Mutating a nanobody against a YCII-related protein

The nanobody covers a mostly helical surface on a YCII-related domain-containing protein from Duganella guangzhouensis. Prolines, phenylalanines and aliphatic side chains make this patch largely nonpolar, while a loop aspartate and exposed backbone offer hydrogen bonds.

Target sequence: MTRVTFLARRSVMPTTKYVLFYKPDPAAFPKAGALFPSHVAHFSAFREQGRLISFGAFADLVGHGSMGIFPSKADAEEFVKNDPFVKEGIVATHEIREWTDSVG

Starting nanobody: QVQLQESGGGLVQAGGSLRLSCAASGSISIFNVLGWYRQAPGKLRELVAAISRIGTTVYADSVKGRFTISRDNAKNTVYLQMNSLKAEDTAVYYCNAFRRRGLEFDNYWGQGTQVTVSS

A model of the two together, with the target as the first chain:
Amino acid sequence: MTRVTFLARRSVMPTTKYVLFYKPDPAAFPKAGALFPSHVAHFSAFREQGRLISFGAFADLVGHGSMGIFPSKADAEEFVKNDPFVKEGIVATHEIREWTDSVG
Amino acid sequence: QVQLQESGGGLVQAGGSLRLSCAASGSISIFNVLGWYRQAPGKLRELVAAISRIGTTVYADSVKGRFTISRDNAKNTVYLQMNSLKAEDTAVYYCNAFRRRGLEFDNYWGQGTQVTVSS
Repeated sequence: MTRVTFLARRSVMPTTKYVLFYKPDPAAFPKAGALFPSHVAHFSAFREQGRLISFGAFADLVGHGSMGIFPSKADAEEFVKNDPFVKEGIVATHEIREWTDSVG
Repeated sequence: QVQLQESGGGLVQAGGSLRLSCAASGSISIFNVLGWYRQAPGKLRELVAAISRIGTTVYADSVKGRFTISRDNAKNTVYLQMNSLKAEDTAVYYCNAFRRRGLEFDNYWGQGTQVTVSS
């Protein structure tokens, strides 16, 4: 048990991440359910390959949309390019911002 | 499991007003987005207005300034106030509720209520 505590201290190391922000098209919300299994398959594949760190929706889905955290800009860009939610218009616009993760 | 029932539709003169209600069989506070859509004969269903759980609203350009969406969580009801009605507003109006549950989406529709605007 004490060895686990020691390893936890080493996880506080700043890293550079890339945050993808999606803004939805609210007109497309009713069709998101049918496309969601393909969207899940997409982000699951990225996660399994170590190309996606985290992905989720804001509480204000209309005003703030959703976001994902990526280890590289190239991963974020490829994610957007091949995302069924982008291809089918669930996502209206997107933005990628470089982010310094202070805790690792 | 949640049922939505629209009411308040009918025949109204151009320039008039109408208020639609959408009563839910359960709590509406759990839904991420509540909305009104409409479908005219021979046309695709289109967004009219939507409201998020925290109150952010969006409107179709064709209804901005004339229509107002609101919600009453205590009454489990969503409203659409329609003012300055035009003939082109004639359609069946549908209430919609959308909830994200982890890796699943729940999408509920009402049966629709007819709005007819006469010249």

Numbering runs sequentially along each chain and follows no antibody scheme. Of the binder's variable loops, CDR1 initially sets Val33 against target Phe29 and Val62, CDR2 hydrogen-bonds to target Asp60 through Ser52 and Thr56, and CDR3 reaches target Phe36, Phe43 and Leu61. The binder's framework covers target Pro26, Ala27 and Pro30.

Every structure here, like every gain, loss or tie, is computed rather than measured. Each candidate is made from the incumbent, the best design so far, and replaces it only by ranking higher.

1. Q: How does I54L in CDR2 fare? A: The candidate ranks higher and becomes the incumbent. Binder Ile54 rests against target Asp60, whereas Leu54 keeps that contact and also reaches target Ala59. The two side chains are equal in size but branch at different points, so the benefit probably comes from a better fit to this loop.

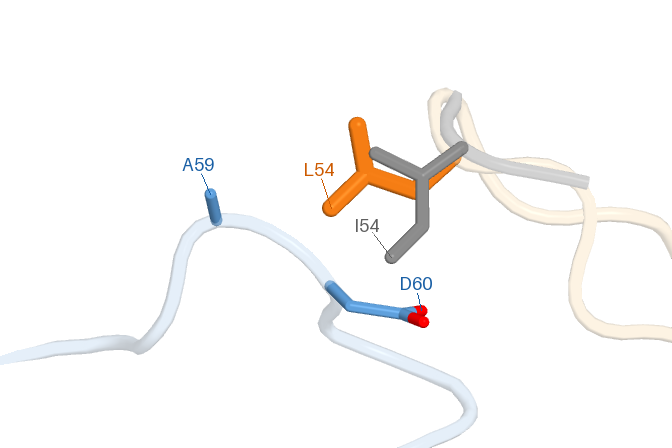
I54L beside target Ala59 and Asp60, with the old side chain gray, the new one orange and target residues blue. Dashes in these pictures mark polar contacts in a single prediction; the text goes by what most predictions agree on, which may be fewer bonds.

2. Q: What happens with V33T in CDR1 and S52P in CDR2? A: Together they are expected to hurt greatly. In the incumbent, Val33 lies against target Phe29 and Val62, and Ser52 touches target Val62 while hydrogen-bonding to Asp60. The candidate cannot be placed reliably, so its contacts are unknown. Threonine adds polarity at a nonpolar spot, and proline removes a hydroxyl and constrains the backbone. Either could contribute.

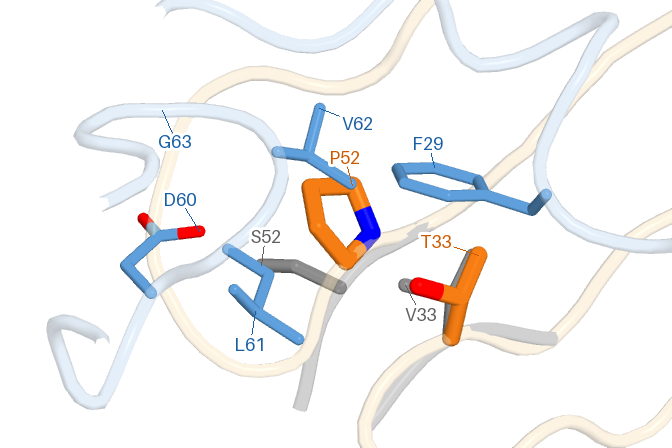
V33T and S52P overlaid on the earlier pose, near target Phe29, Asp60 and Val62.

3. Q: Where do T56S in CDR2 and R101I in CDR3 leave the design? A: It ranks lower. Binder Ser56 preserves threonine's hydrogen bond to target Asp60 and its contact with Val62, but no longer meets Gly63. Binder position 101 has no consistent partner before or after. The missing methyl group is a plausible cause, though the pairing leaves that unproven.

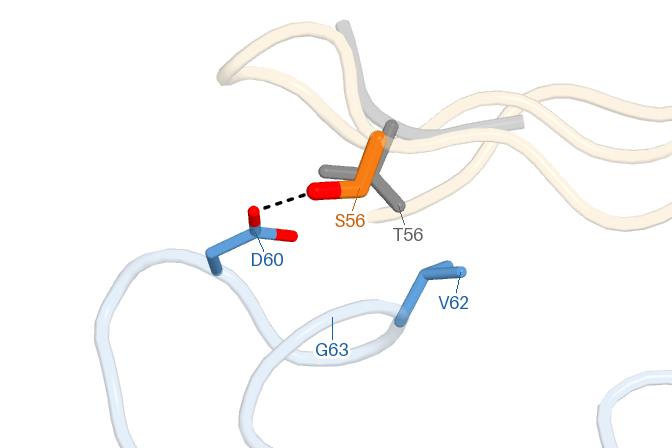
T56S with target Asp60, Val62 and Gly63.

4. Q: What is the effect of S52N in CDR2 with N107L in CDR3? A: The pair is expected to hurt. Binder Asn52 gives up serine's hydrogen bond to target Asp60 and its contact with Val62. Binder Asn107 bonds to the backbone of target Pro30, but Leu107 lies against target Pro37 and Ala41, with the nanobody sitting differently. Leucine's side chain cannot hydrogen-bond, and losing either polar anchor might permit the shift.

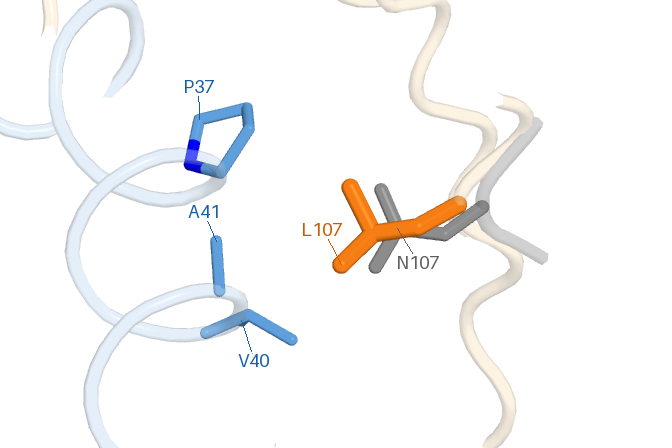
N107L near target Pro37, Val40 and Ala41, with the old binder overlaid on the new pose.

5. Q: How does a candidate with I51V in CDR2 and R100Y in CDR3 compare? A: It ranks higher, and both mutations carry forward. Binder position 51 only grazes target Val62 in either form. Binder Tyr100 keeps arginine's contact with target Phe36 and adds Ala57. Elsewhere, binder Leu103 moves from target Val40 to Phe43, and binder Asn107 loses its backbone hydrogen bond to target Pro30. An uncharged side chain may suit the nonpolar surface better, but neither mutation is tested alone.

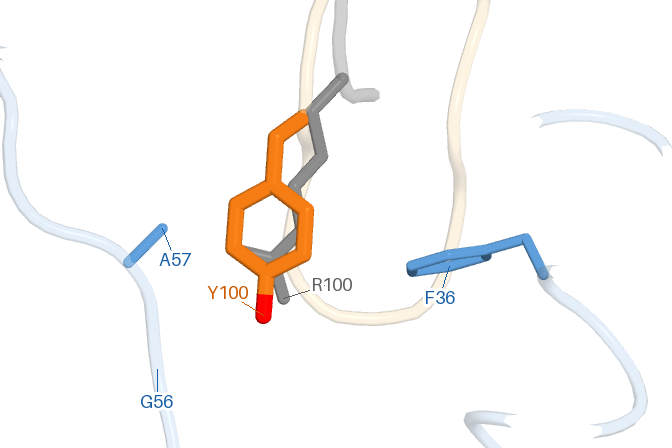
R100Y with target Phe36, Gly56 and Ala57.

6. Q: What about L54M in CDR2 plus Y100H in CDR3? A: This candidate ranks lower. Binder Met54 meets target Ala59 and Asp60 just as leucine does. Binder His100 stays against target Phe36 but loses Ala57, while binder Leu103 gains target Val40. The smaller, more polar ring may cover this patch less well, although methionine's flexibility could also carry a cost.

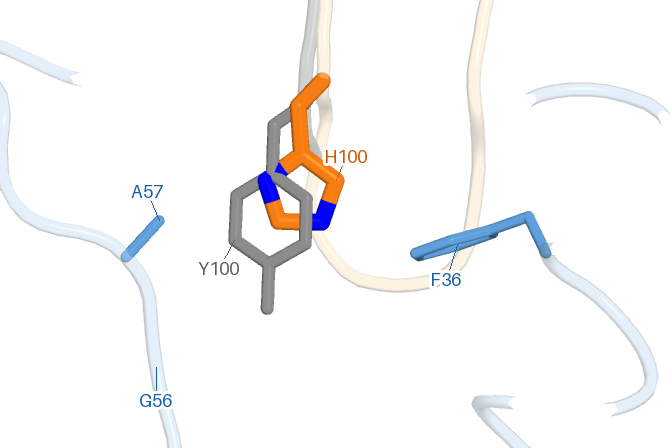
Y100H beside target Phe36, Gly56 and Ala57.

7. Q: What does N107Q in CDR3 do? A: It is expected to help, and the candidate takes over as incumbent. Binder Asn107 now only brushes target Pro30, whereas Gln107 hydrogen-bonds to the backbone of target Phe29. Glutamine carries the same amide on a chain one carbon longer, which probably supplies the necessary reach.

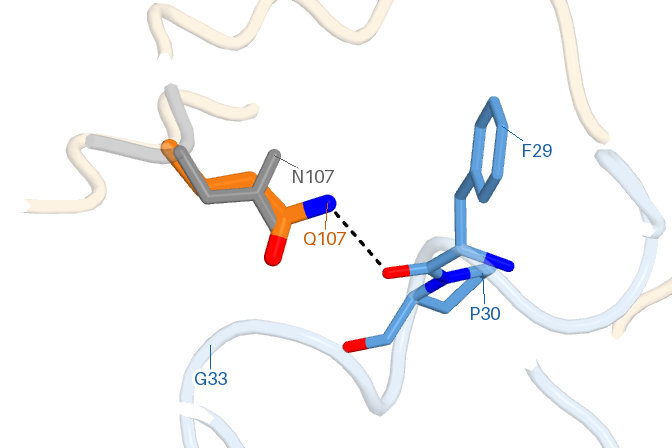
N107Q with target Phe29, Pro30 and Gly33.

8. Q: How does F105W in CDR3 rank? A: It comes out about level, so the incumbent stays. Binder Phe105 lies over target Ala32, Gly33 and Phe36, and the larger tryptophan extends that coverage to Phe29 and Leu61. The contacts do not explain the tie, a reminder that touching more of a target need not improve a design.

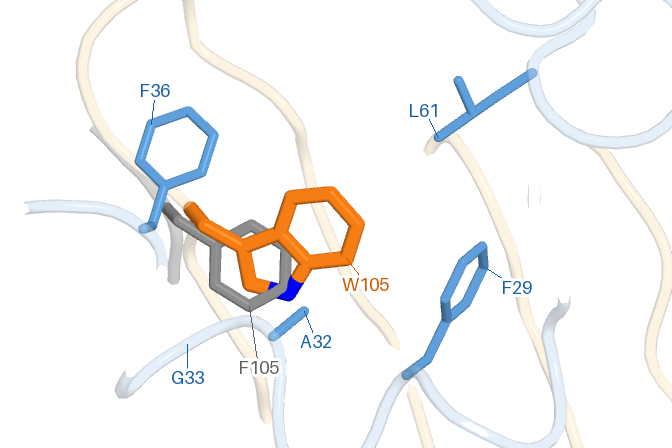
F105W among target Phe29, Ala32, Gly33, Phe36 and Leu61.

9. Q: What follows from T56K in CDR2? A: The mutation is expected to hurt. Binder Lys56 still meets target Val62 and Gly63, but threonine's hydrogen bond to target Asp60 disappears. Despite the opposite charges, no salt bridge is modelled in its place. Lysine is probably too long to present its amine where the short threonine holds its hydroxyl.

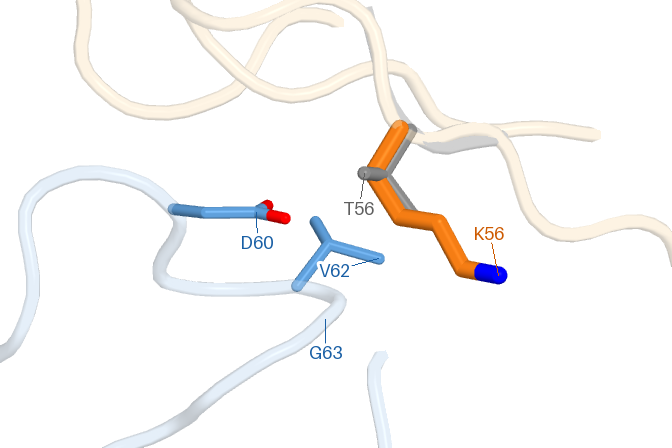
T56K beside target Asp60, Val62 and Gly63.

10. Q: Where does F98T in CDR3 place the candidate? A: It ranks lower than the incumbent. Binder Phe98 nestles against target Phe29 and Leu61, while Thr98 only skims Phe29. New contacts from binder Asn32 to target Leu61 and from binder Leu103 to target Val40 evidently do not compensate. A small polar residue seems unable to fill the nonpolar space that the ring occupies.

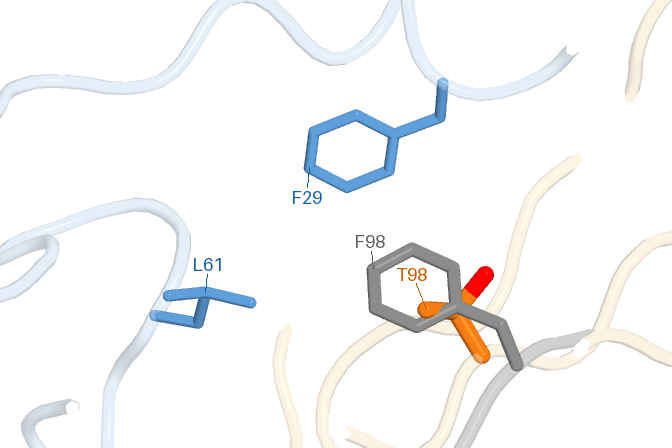
F98T with target Phe29 and Leu61.

11. Q: How do T56Y in CDR2 and Q107W in CDR3 fare together? A: The candidate ranks far lower. The incumbent's Thr56 hydrogen-bonds to target Asp60 and touches Val62 and Gly63, and its Gln107 bonds to the backbone of target Phe29. No dependable arrangement emerges for the new complex. Bulky rings might disrupt both polar sites, but their separate effects are unknown.

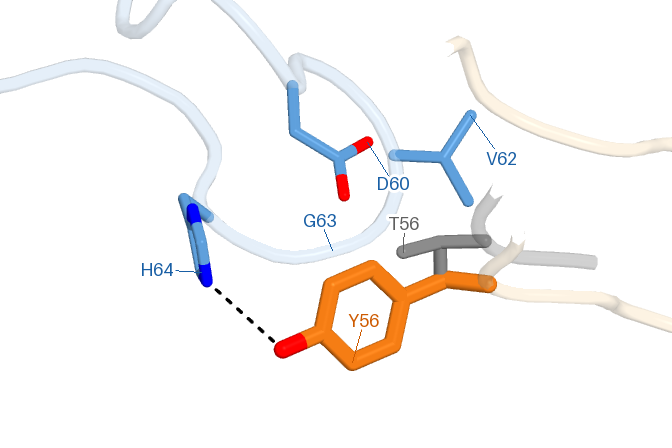
T56Y near target Asp60, Val62, Gly63 and His64.

12. Q: What does V33T in CDR1 do on its own? A: It is expected to hurt. Binder Val33 contacts target Phe29, Leu61 and Val62, of which Thr33 retains only Val62. Binder Asn32 and Ser52 gain contact with target Leu61 and Asp60, respectively, while binder Leu54, Thr56 and Val58 lose target Ala59, Val62 and Pro26. Since threonine nearly matches valine in shape, its hydroxyl is the likely liability in this hydrophobic cluster.

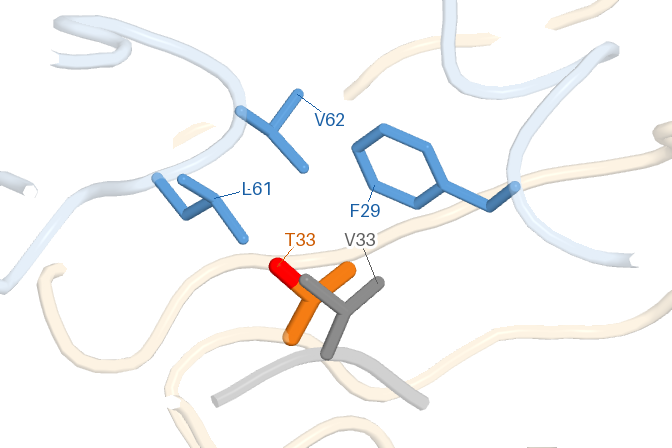
V33T with target Phe29, Leu61 and Val62.

13. Q: How does F105I in CDR3 compare? A: The ranking is essentially unchanged, and the incumbent keeps Phe105. Isoleucine holds on to target Ala32 and Phe36 but loses Gly63's helical counterpart in this patch, Gly33, while binder Asn32 picks up target Leu61. Taken with the tryptophan result, this suggests that the position accepts hydrophobic side chains of varied size and needs no ring.

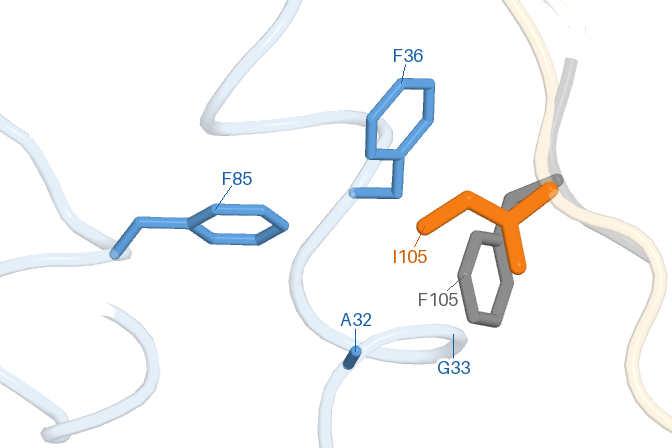
F105I among target Ala32, Gly33, Phe36 and Phe85.

14. Q: What comes of L54E in CDR2 with F98H in CDR3? A: The combination ranks lower. Binder Glu54 loses target Ala59 and remains against Asp60, bringing like charges together. Binder His98 keeps target Phe29 but loses Leu61, and binder Gln107 no longer bonds to the target backbone. Charge repulsion and poorer nonpolar coverage are both reasonable explanations, and this candidate cannot separate them.

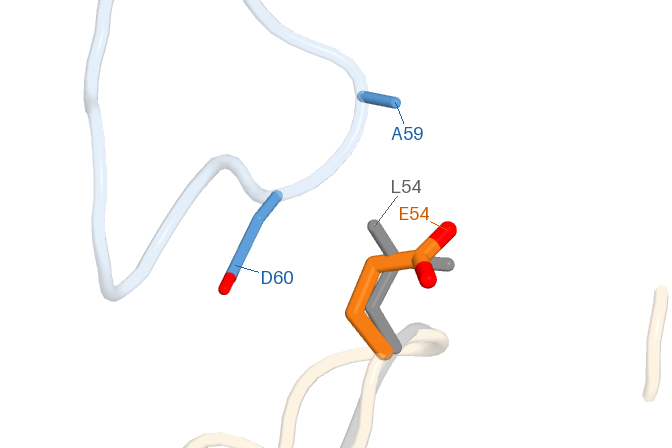
L54E beside target Ala59 and Asp60.

15. Q: What is the outcome of Y100R and D106E, both in CDR3? A: They are expected to hurt severely. Binder Tyr100 rests on target Phe36 and Ala57, whereas Arg100 finds no lasting partner. Binder position 106 has none with either acid. Uncovering the nonpolar patch may contribute, but earlier incumbents also carry Arg100, so the contacts do not fully explain the size of the drop.

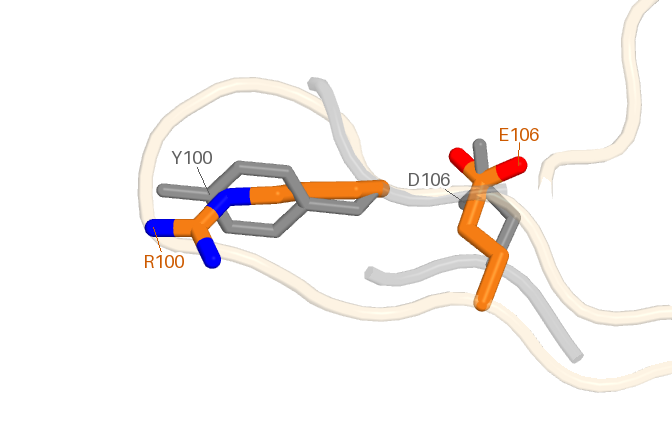
Y100R and D106E, with the old binder overlaid on the new pose and no target residue near enough to draw.

16. Q: Where does a candidate with Y100I and E104S, both in CDR3, stand? A: It ranks higher and becomes the incumbent. Tyrosine's firm contact with target Phe36 and Ala57 gives way to isoleucine's light touch on those residues and Leu61. Binder position 104 just grazes target Phe36 before and after. Meanwhile, binder Ser52 settles against target Asp60, and binder Leu103 adds target Val40. A better-seated loop or the removal of a negative charge could be responsible, so neither mutation earns sole credit.

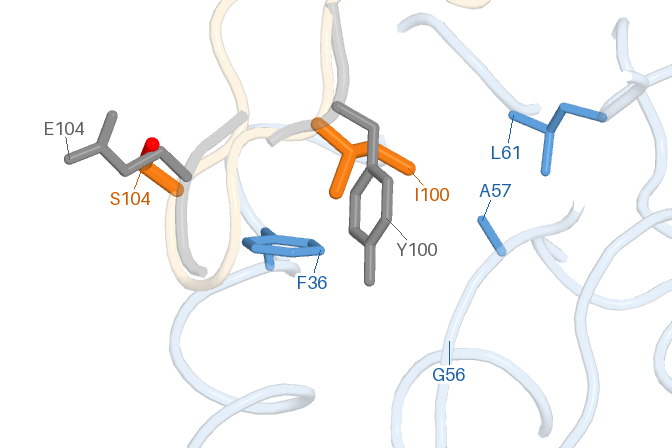
Y100I and E104S with target Phe36, Gly56, Ala57 and Leu61.

17. Q: What effect does V33E in CDR1 have? A: The design ranks lower. Binder Glu33 keeps valine's contact with target Phe29 but loses Leu61 and Val62, although binder Ile100 presses closer to target Phe36. Burying a carboxylate among nonpolar groups is generally costly. As with threonine, polarity appears to be the problem here.

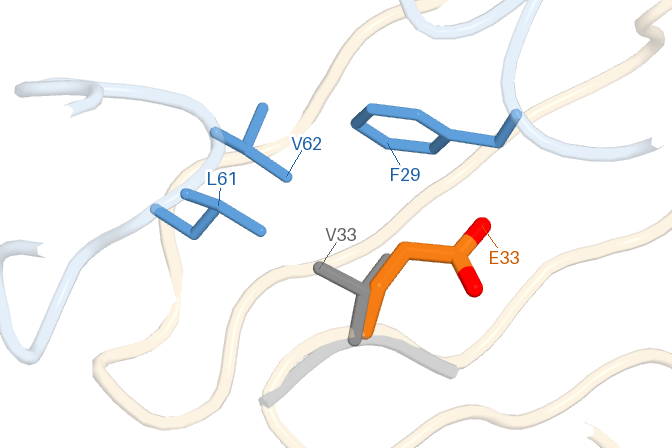
V33E beside target Phe29, Leu61 and Val62.

18. Q: How does T56N in CDR2 turn out? A: Asparagine is expected to hurt. Binder Asn56 still hydrogen-bonds to target Asp60 and now lies against it, but gives up threonine's contacts with target Val62 and Gly63. The hydrogen bond alone therefore seems insufficient, and threonine probably suits the site because it offers a hydroxyl and compact nonpolar surface together.

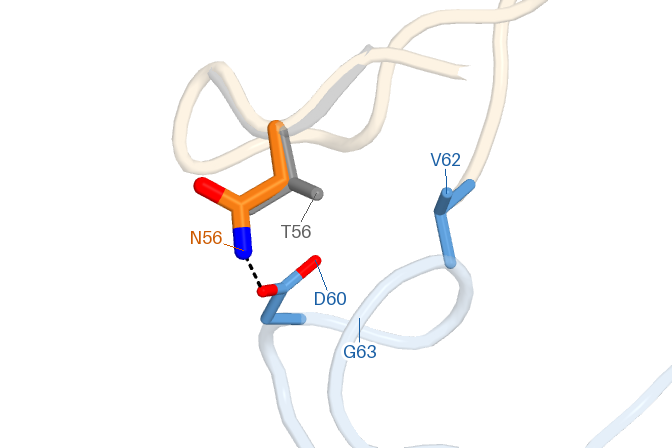
T56N with target Asp60, Val62 and Gly63.

The best design overall is candidate 16, which differs from the start by I51V, I54L, R100I, E104S and N107Q. It ranks far higher than the starting nanobody, and its interface is predicted with confidence.

Final nanobody: QVQLQESGGGLVQAGGSLRLSCAASGSISIFNVLGWYRQAPGKLRELVAAVSRLGTTVYADSVKGRFTISRDNAKNTVYLQMNSLKAEDTAVYYCNAFRIRGLSFDQYWGQGTQVTVSS

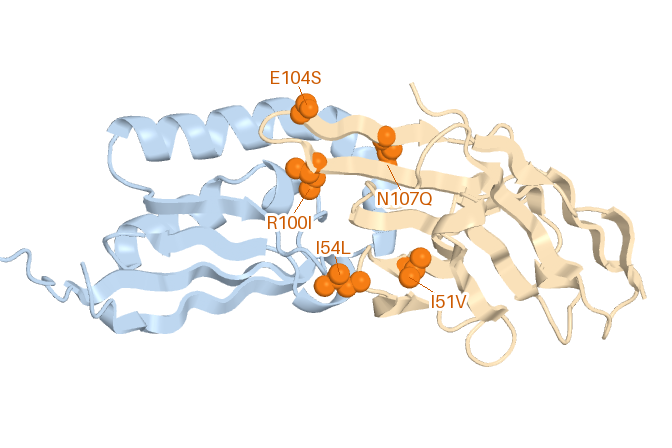
The final complex, with the target pale blue, the binder pale orange and side chains that differ from the start as orange spheres.

The predictions favor a binder that covers target Phe29, Leu61 and Val62 with nonpolar side chains, here Val33 and Phe98. Around target Asp60, they favor small hydroxyl-bearing binder residues, Ser52 and, on firmer evidence, Thr56, with Leu54 reaching target Ala59. At binder position 107, they prefer an amide long enough to meet the backbone of target Phe29.

Near target Phe36, binder position 105 tolerates phenylalanine, tryptophan or isoleucine. Tyrosine or isoleucine at binder position 100 accompanies higher rankings, though always alongside another mutation. Binder Tyr37, Leu47, Val58, Leu103 and Trp109 also carry the modelled interface, but alternatives to them are untested.

The predictions argue against polar or charged residues at binder position 33, a small polar residue at 98, and replacements at 56 that sacrifice either the hydrogen bond or the snug fit. Paired mutations add more tentative warnings against proline at 52, an acid at 54, arginine at 100, and large rings at 56 and 107.